# Design review: a nanobody against a putative polyhydroxyalkanoate system protein

The target is a putative polyhydroxyalkanoate system protein from Parvularcula, and the sequence used may represent just one domain of it. The site is a largely hydrophobic surface where loops meet helices and strands. All structures and binding outcomes described here were computational predictions, not measurements.

Target sequence: MARPVTVTISHEHSKEEARRRLDEGIGKLTSQFGSLAKVKHDWRGDTLDFKVRAMMQSVNGNIDVFDDYVRITVVLPDLLAGMAEKVTNNIQKQGQILLEKK

Starting nanobody sequence: QVKLEESGGGLVQAGRSLRLSCAASEHLFSRFVMGWFRQAPGKERESVAVIYKIRDHKSYADSVKGRFTISRDNAKKTLYLQMNSLKPEDTAVYYCAALKDLFELKASWGQGTQVTVSS

Here is the predicted structure of the unmutated complex.
Amino acid sequence: MARPVTVTISHEHSKEEARRRLDEGIGKLTSQFGSLAKVKHDWRGDTLDFKVRAMMQSVNGNIDVFDDYVRITVVLPDLLAGMAEKVTNNIQKQGQILLEKK
Amino acid sequence: QVKLEESGGGLVQAGRSLRLSCAASEHLFSRFVMGWFRQAPGKERESVAVIYKIRDHKSYADSVKGRFTISRDNAKKTLYLQMNSLKPEDTAVYYCAALKDLFELKASWGQGTQVTVSS
Repeated sequence: MARPVTVTISHEHSKEEARRRLDEGIGKLTSQFGSLAKVKHDWRGDTLDFKVRAMMQSVNGNIDVFDDYVRITVVLPDLLAGMAEKVTNNIQKQGQILLEKK
Repeated sequence: QVKLEESGGGLVQAGRSLRLSCAASEHLFSRFVMGWFRQAPGKERESVAVIYKIRDHKSYADSVKGRFTISRDNAKKTLYLQMNSLKPEDTAVYYCAALKDLFELKASWGQGTQVTVSS
């Protein structure tokens, strides 16, 4: 059974700057994965949709950008559902770093 | 220093079998995901078979399902790929890879072993 994980991260940027930083972060992931994974993402207004296919598993989700926070939703495949806490913690850590004021 | 080392490749007639082995150092064995990849001349590297630490769950590329079997022997720290009913299309360099988890974005790779299937 697929399991969604949702994380909220505060930010002090404009929406435009928050979007730029999120786009940069996705770009870094794409580069770091190399031949191990395929990463796709598309913006729909203030929502970034993404899909990662790696090691024969697919993870998808979205990031909704608001004035003072973002909401990140990741849908874990059944095999990875038991890792929801680790995924939540990692997203929170990486998202906070990416969206830090300085 | 090589921490993953493939062996067992060679030239074989179509319809025959080969068994590939991947010897792993202690710190690379039992990673979250281990697997076999292959790269044919002029083509991108593709995944063939993976085995997950979670219940030794196994997944296969459609092109090899029913013909190839991935397994591992914990005592020998060795990952295997049994390749039956080989076809010329299976000709490639086969690589072993190990990934600790999805958040460490760095895989360890072997040097590769050539498999050539003649008609």

Residues are numbered sequentially along each chain, without an antibody numbering scheme. In the starting model, the binder's CDR2 lay against target Met55, Met56, Gln57 and Leu79, while CDR1 reached target Met55, Leu80 and Met83. CDR3 met target Phe33, Leu36, Val87 and Asn90, and the framework also touched Leu36 and Met55.

Every substitution was in the binder. Each variant was built from and compared with the template, meaning the best design up to that point.

## 1. p.Ser59Ala

In CDR2, p.Ser59Ala was predicted to be harmless, though no improvement, and the template stayed. Alanine rested against target Met56 just as serine had, suggesting that this contact did not need the hydroxyl group.

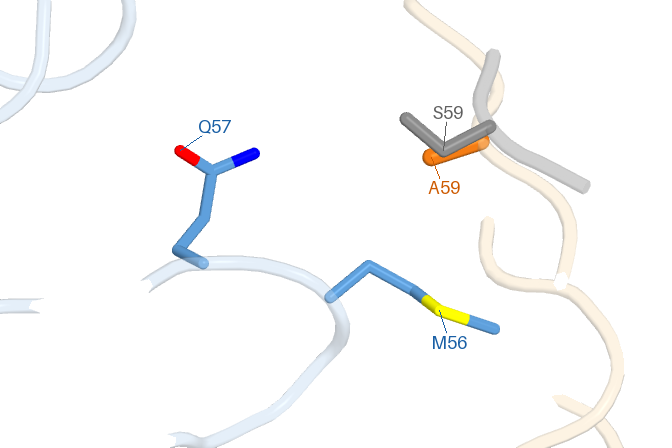
Binder p.Ser59Ala beside target Met56 and Gln57, with the old side chain gray, the new one orange and target residues blue. These views use one predicted model apiece and draw its polar contacts as dashes; the discussion ignores those that don't recur across predictions.

## 2. p.Tyr52Gly

The CDR2 substitution p.Tyr52Gly ranked worse and was dropped. Tyrosine had hydrogen-bonded to the target's Met55 backbone and to Gln57, while lying against Gln57 and Leu79. With glycine, the binder could not be placed reliably. Removing the side chain probably cost both polar anchoring and hydrophobic coverage.

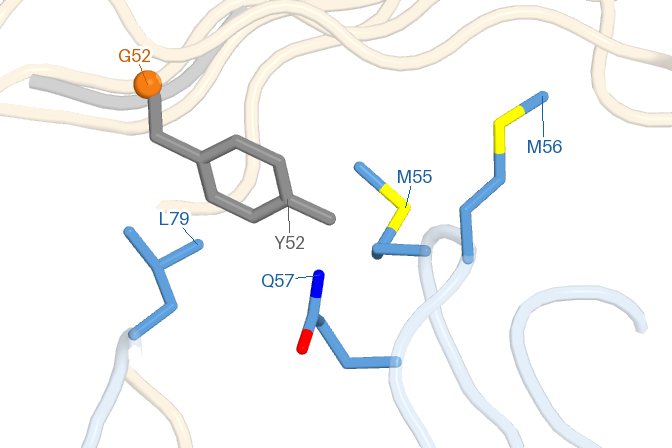
Binder p.Tyr52Gly laid onto the earlier pose, with target Met55, Met56, Gln57 and Leu79.

## 3. p.Phe103Pro

With p.Phe103Pro in CDR3, the ranking was essentially unchanged, so phenylalanine remained. Its ring had covered Val87 and Asn90 on a target helix. Proline made no lasting contact and the pose shifted, so the binder apparently could accommodate the loss of this patch.

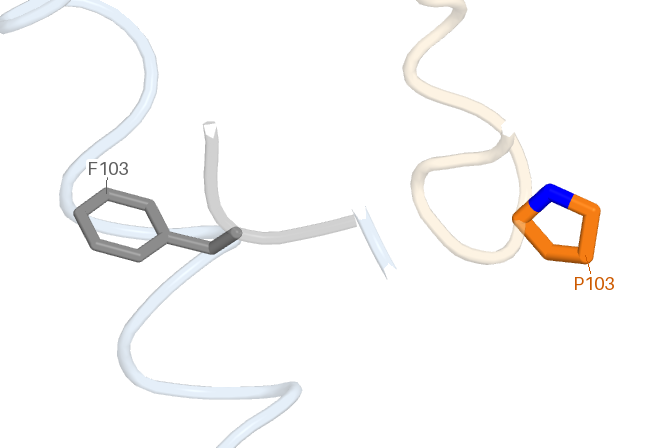
Binder p.Phe103Pro, with the old binder laid onto the new pose and no target residue close enough to draw.

## 4. p.Val33Ala

The CDR1 variant p.Val33Ala ranked level with the template and was not adopted. Valine had pressed against target Met55, which the shorter alanine only grazed. Binder Leu99 picked up contact with that methionine and may have compensated.

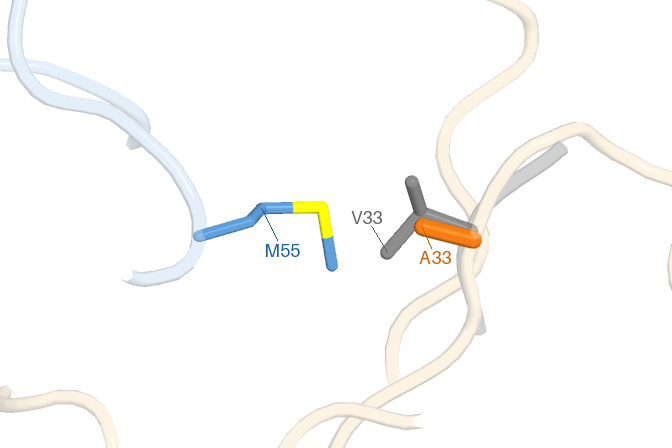
Binder p.Val33Ala next to target Met55.

## 5. p.Leu105Met

In CDR3, p.Leu105Met was predicted to be harmless but brought no gain, leaving the template as it was. Leucine had contacted target Phe33. The flexible, similarly hydrophobic methionine reached both Phe33 and Leu36, and binder Leu99 engaged target Met55. Wider contact alone was evidently not enough.

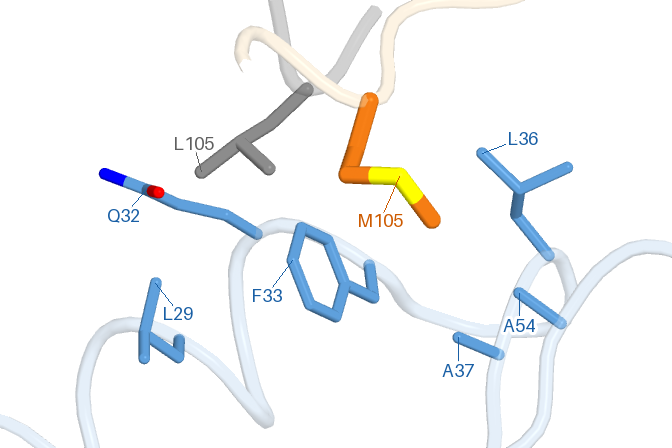
Binder p.Leu105Met among target Leu29, Gln32, Phe33, Leu36, Ala37 and Ala54.

## 6. p.Phe29Ser

The CDR1 substitution p.Phe29Ser ranked better, and the variant became the template. Neither phenylalanine nor serine touched the target consistently, so contacts did not explain the gain. A small polar residue may have altered how the loop sat.

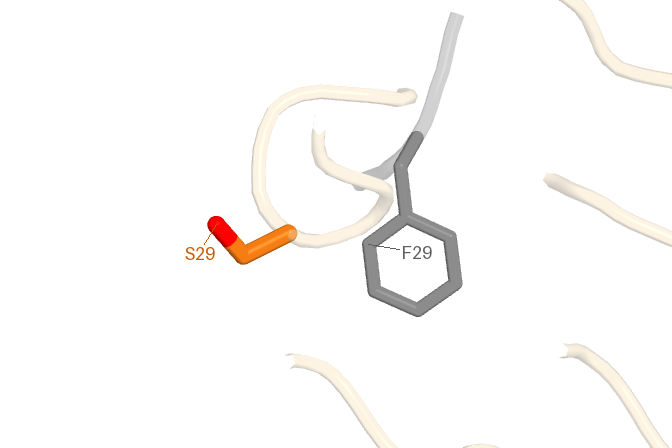
Binder p.Phe29Ser, with the old binder laid onto the new pose and no target residue near enough to show.

## 7. p.Arg55Lys

In CDR2, p.Arg55Lys made no appreciable difference and was set aside. Arginine had only brushed target Asp78 and Leu79, and lysine held no persistent contact. The exchange preserved a long, positively charged side chain near the target's acidic residue, which may explain the tolerance.

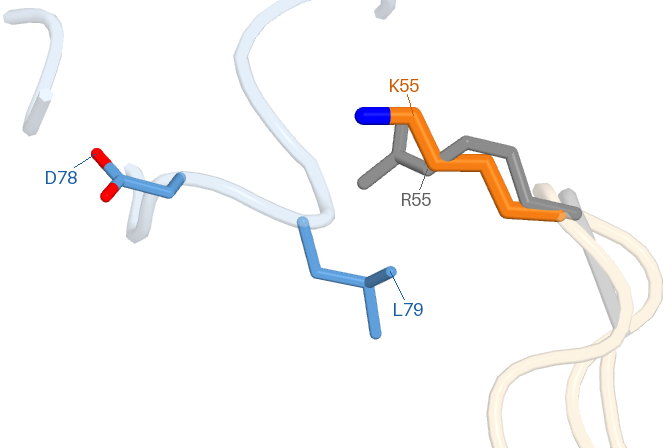
Binder p.Arg55Lys near target Asp78 and Leu79.

## 8. p.Val50Tyr

The CDR2 substitution p.Val50Tyr was predicted to be harmful and was rejected. Valine had fitted against target Met55 and Met56, whereas the tyrosine variant gave no dependable pose. The larger ring probably crowded a space suited to a compact hydrophobic residue.

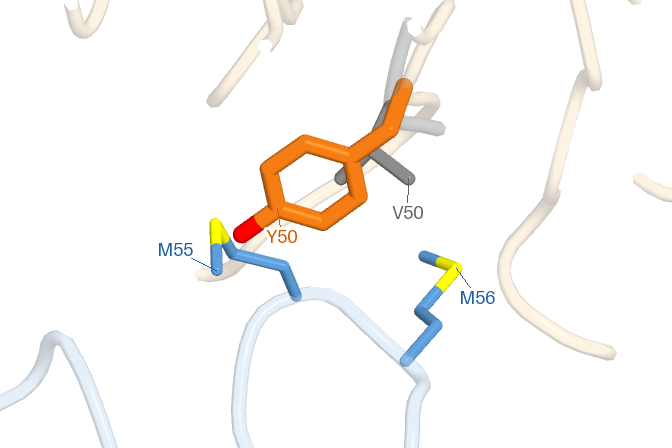
Binder p.Val50Tyr beside target Met55 and Met56.

## 9. p.Leu105Arg

Introducing p.Leu105Arg in CDR3 left the ranking about where it was, and the template was retained. In this template, leucine lay against target Leu29 and Phe33, while arginine merely skimmed target Gln32 and Phe33. Tolerance of a charge and looser packing suggested that leucine's contacts contributed little.

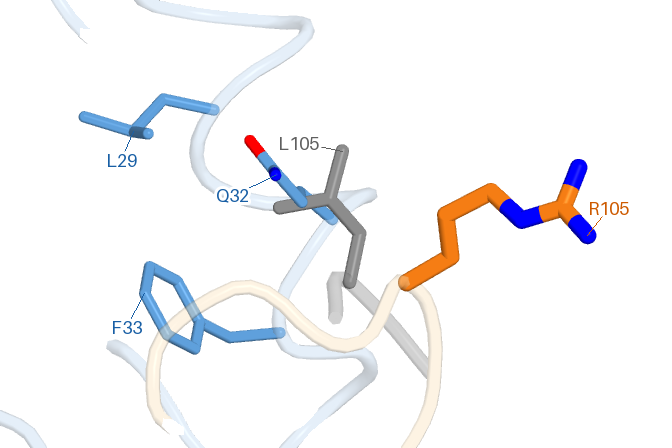
Binder p.Leu105Arg with target Leu29, Gln32 and Phe33.

## 10. p.Tyr52Pro

The CDR2 variant p.Tyr52Pro ranked far worse and was discarded. The template's tyrosine hydrogen-bonded to the backbone of target Met55 and covered Gln57 and Leu79. No trustworthy pose emerged with proline, which has neither tyrosine's reach nor its hydroxyl and may also have distorted the loop.

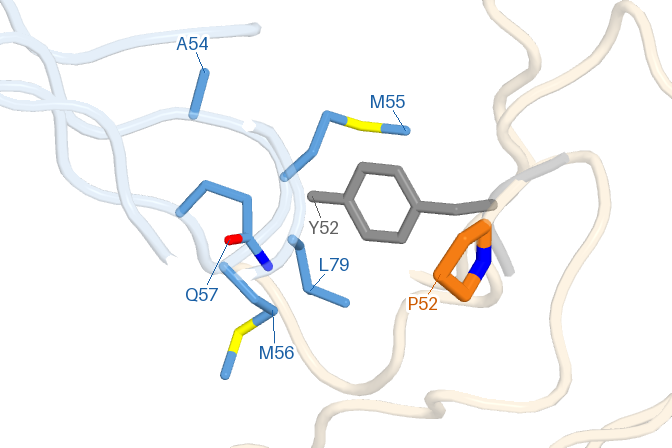
Binder p.Tyr52Pro with target Ala54, Met55, Met56, Gln57 and Leu79.

## 11. p.Tyr52Gly

Tried again, now in the template carrying Ser29, p.Tyr52Gly ranked far worse and was not kept. Without the CDR2 tyrosine's bond to the target Met55 backbone and its packing on Gln57 and Leu79, the placement was again uncertain. Flexible glycine and rigid proline both failed, pointing to the missing tyrosine as the common cause.

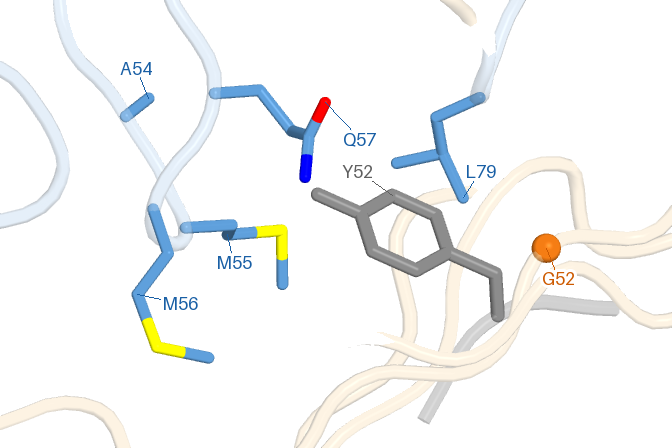
Binder p.Tyr52Gly with target Ala54, Met55, Met56, Gln57 and Leu79.

## 12. p.Arg55Val

In CDR2, p.Arg55Val was predicted to be harmful, so arginine stayed. Valine settled against target Leu79, where arginine had only lightly touched Asp78 and Leu79. However, binder Ile54 lost Leu79 and binder Leu102 lost target Met83. New contacts, a hydrogen bond from binder Arg45 to target Ser35 and packing of binder Phe103 on Met83, did not make up for the change. Since lysine had been tolerated, length or positive charge probably mattered here.

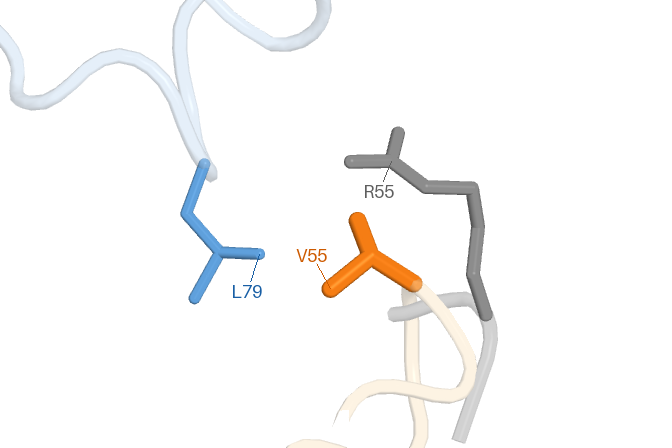
Binder p.Arg55Val near target Leu79, with the old binder laid onto the new pose.

## 13. p.Ala97Trp

At the base of CDR3, p.Ala97Trp was predicted to be helpful and was carried into the template. Alanine had made no stable contact, whereas tryptophan spanned target Leu36 and Met55. Binder Phe37, in the framework, switched from Met55 to Leu36. The broad indole ring probably filled unused space between these hydrophobic loop residues.

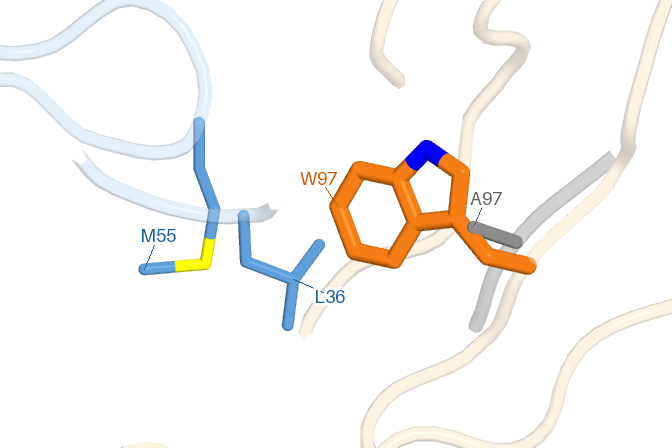
Binder p.Ala97Trp with target Leu36 and Met55.

## 14. p.Leu105Pro

The CDR3 variant p.Leu105Pro ranked better and took over as the template. Leucine had been touching target Gln32 and Phe33, and proline kept only Phe33, so added contact was not the explanation. Because methionine and arginine had changed little in earlier templates, proline's restriction of the backbone may have steadied a useful loop shape.

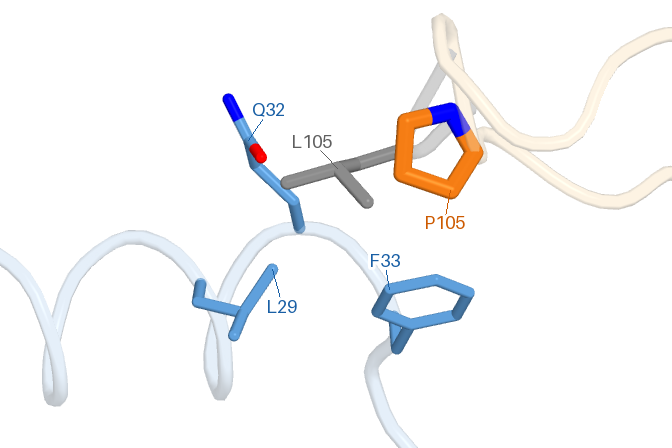
Binder p.Leu105Pro beside target Leu29, Gln32 and Phe33.

## 15. p.Leu99Tyr/p.Leu102Tyr

The CDR3 pair p.Leu99Tyr/p.Leu102Tyr ranked far worse and was abandoned. Binder Leu99 had contacted target Met55, and Leu102 had contacted target Met83. With both tyrosines present, no convincing pose was found. Their bulk or hydroxyl groups may have fitted poorly against the methionines, but neither substitution could be blamed individually.

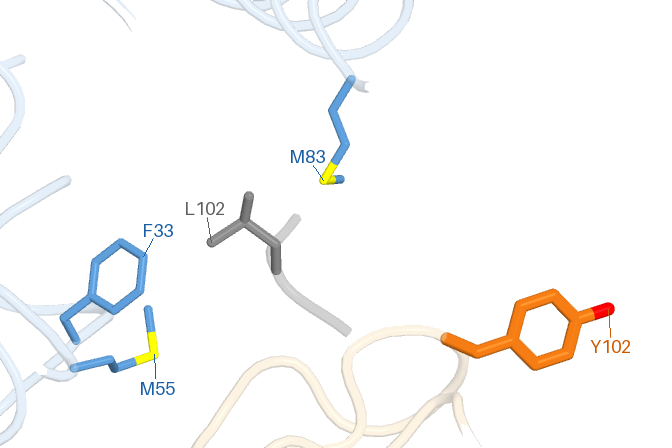
Binder p.Leu102Tyr, from the variant laid onto the earlier pose, with target Phe33, Met55 and Met83.

## 16. p.Arg31Leu/p.Glu104Lys

Together, p.Arg31Leu/p.Glu104Lys, in CDR1 and CDR3 respectively, were predicted to be helpful, and both entered the template. Neither position maintained contact with the target before or after. Elsewhere, binder Arg55 formed a salt bridge with target Asp78. Redistributed charge or a subtle loop adjustment may have encouraged that pairing, but the separate contributions were unknown.

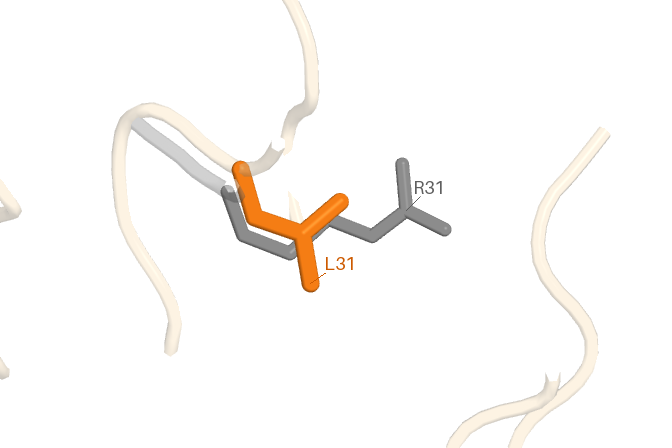
Binder p.Arg31Leu, with no target residue close enough to draw.

## 17. p.Tyr52Ile/p.Ile54Val

The CDR2 combination p.Tyr52Ile/p.Ile54Val ranked worse, and the template stood. Ile52 preserved packing on target Gln57 and Leu79 but lost the hydrogen bond to the Met55 backbone. The shorter Val54 retained target Leu79 but no longer reached Met83. Binder Phe32 and Leu102 took up contact with target Met55 as Trp97 and Leu99 let go. The result fitted a need for tyrosine at position 52, although the second substitution and the repacking could also have contributed.

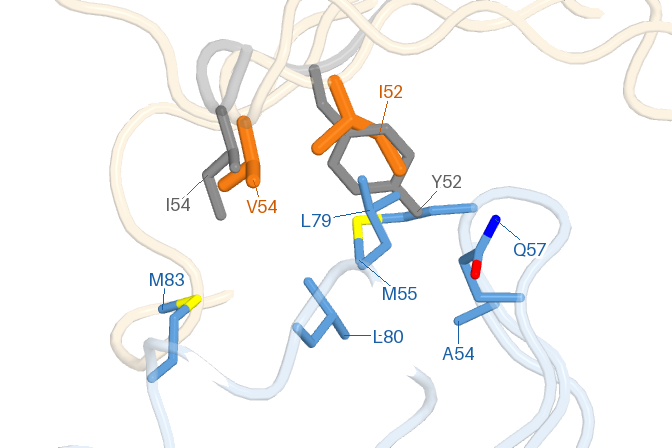
Binder p.Tyr52Ile/p.Ile54Val with target Ala54, Met55, Gln57, Leu79, Leu80 and Met83.

## 18. p.Ser59Asn/p.Leu99Trp

Spanning CDR2 and CDR3, p.Ser59Asn/p.Leu99Trp ranked far worse and was not carried forward. Asn59 kept serine's contact with target Met56 and added a hydrogen bond to Gln57. Trp99 extended leucine's contact with target Met55 to Phe33 and Leu36, and binder Phe32 and Tyr52 also packed against Met55. These gains did not explain the decline. Crowding near binder Trp97 was plausible, since both variants with an aromatic residue at position 99 fared very poorly, but each carried another substitution.

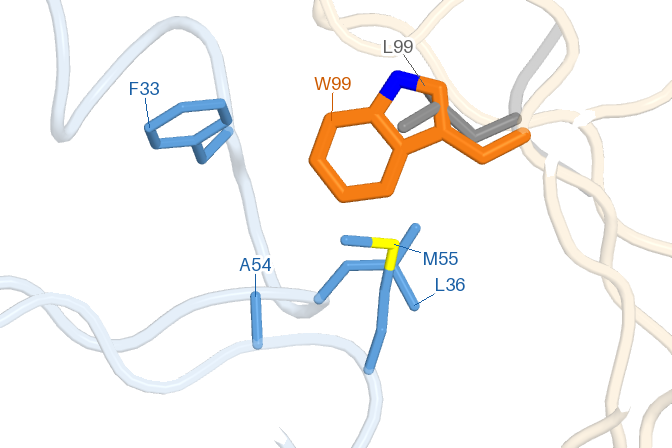
Binder p.Leu99Trp with target Phe33, Leu36, Ala54 and Met55.

## 19. p.Trp97Ala/p.Pro105Ile

In CDR3, p.Trp97Ala/p.Pro105Ile was predicted to be harmful and was rejected. Alanine scarcely reached target Leu36 and gave up tryptophan's contact with Met55. Binder Phe37 returned to Met55, while Leu99 lost it. Isoleucine touched target Gln32 and Phe33, as proline did in this template. Lost packing at position 97 and lost rigidity at position 105 could each have mattered, since the variant removed two residues that had helped separately.

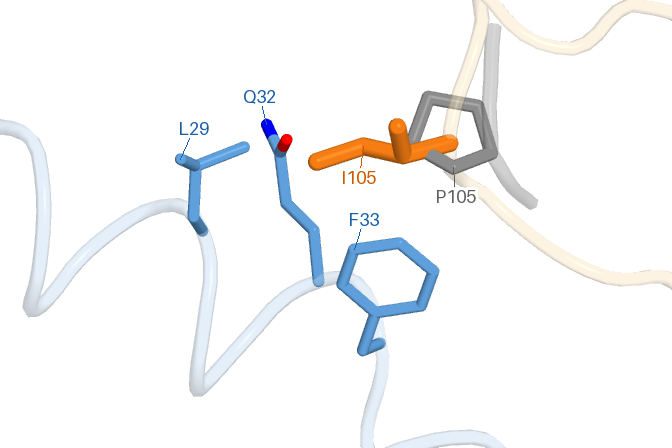
Binder p.Pro105Ile beside target Leu29, Gln32 and Phe33.

## The final design

The best design overall was variant 16, carrying p.Phe29Ser/p.Arg31Leu/p.Ala97Trp/p.Glu104Lys/p.Leu105Pro. It ranked far better than the starting nanobody, and its interface was predicted with confidence.

Final nanobody sequence: QVKLEESGGGLVQAGRSLRLSCAASEHLSSLFVMGWFRQAPGKERESVAVIYKIRDHKSYADSVKGRFTISRDNAKKTLYLQMNSLKPEDTAVYYCWALKDLFKPKASWGQGTQVTVSS

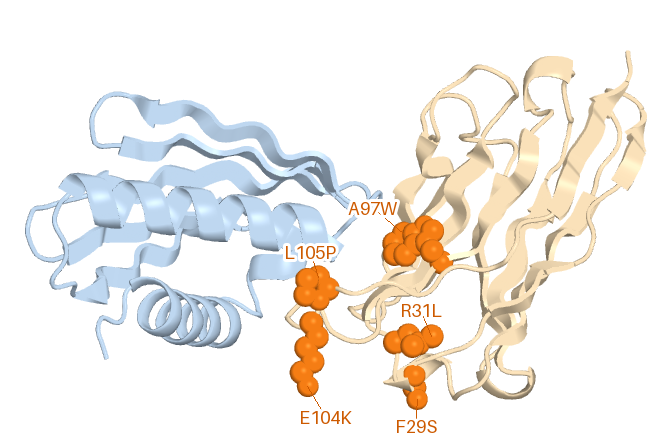
The whole final complex, with the target pale blue, the binder pale orange and side chains that differ from the start shown as orange spheres.

## What this target wants from a binder

The predictions favored closely fitted hydrophobic coverage of target Leu36, Met55, Met56, Leu79 and Met83, supported by polar anchors. The clearest requirement was binder Tyr52, which combined a hydrogen bond to the target Met55 backbone with packing on Gln57 and Leu79. Nearby, the models preferred compact valine at binder position 50 and a long, basic residue at 55, where arginine could pair with target Asp78.

In CDR3, they favored a large aromatic side chain at 97, bridging target Leu36 and Met55, and proline at 105 beside target Phe33. Binder Ile54, Leu99 and Leu102 supplied aliphatic packing that seemed worth keeping, though they were changed only in pairs. Away from the contacts, Ser29 was favored, as were Leu31 and Lys104 together. Binder positions 33, 59 and 103 each tolerated a smaller residue in the starting design.

The predictions argued against replacing binder Tyr52, putting a bulky ring at 50 or a short hydrophobic residue at 55, and, less certainly, placing aromatics at 99 and 102. Bulk appeared to help where there was room to fill, and additional contacts alone did not ensure better predicted binding.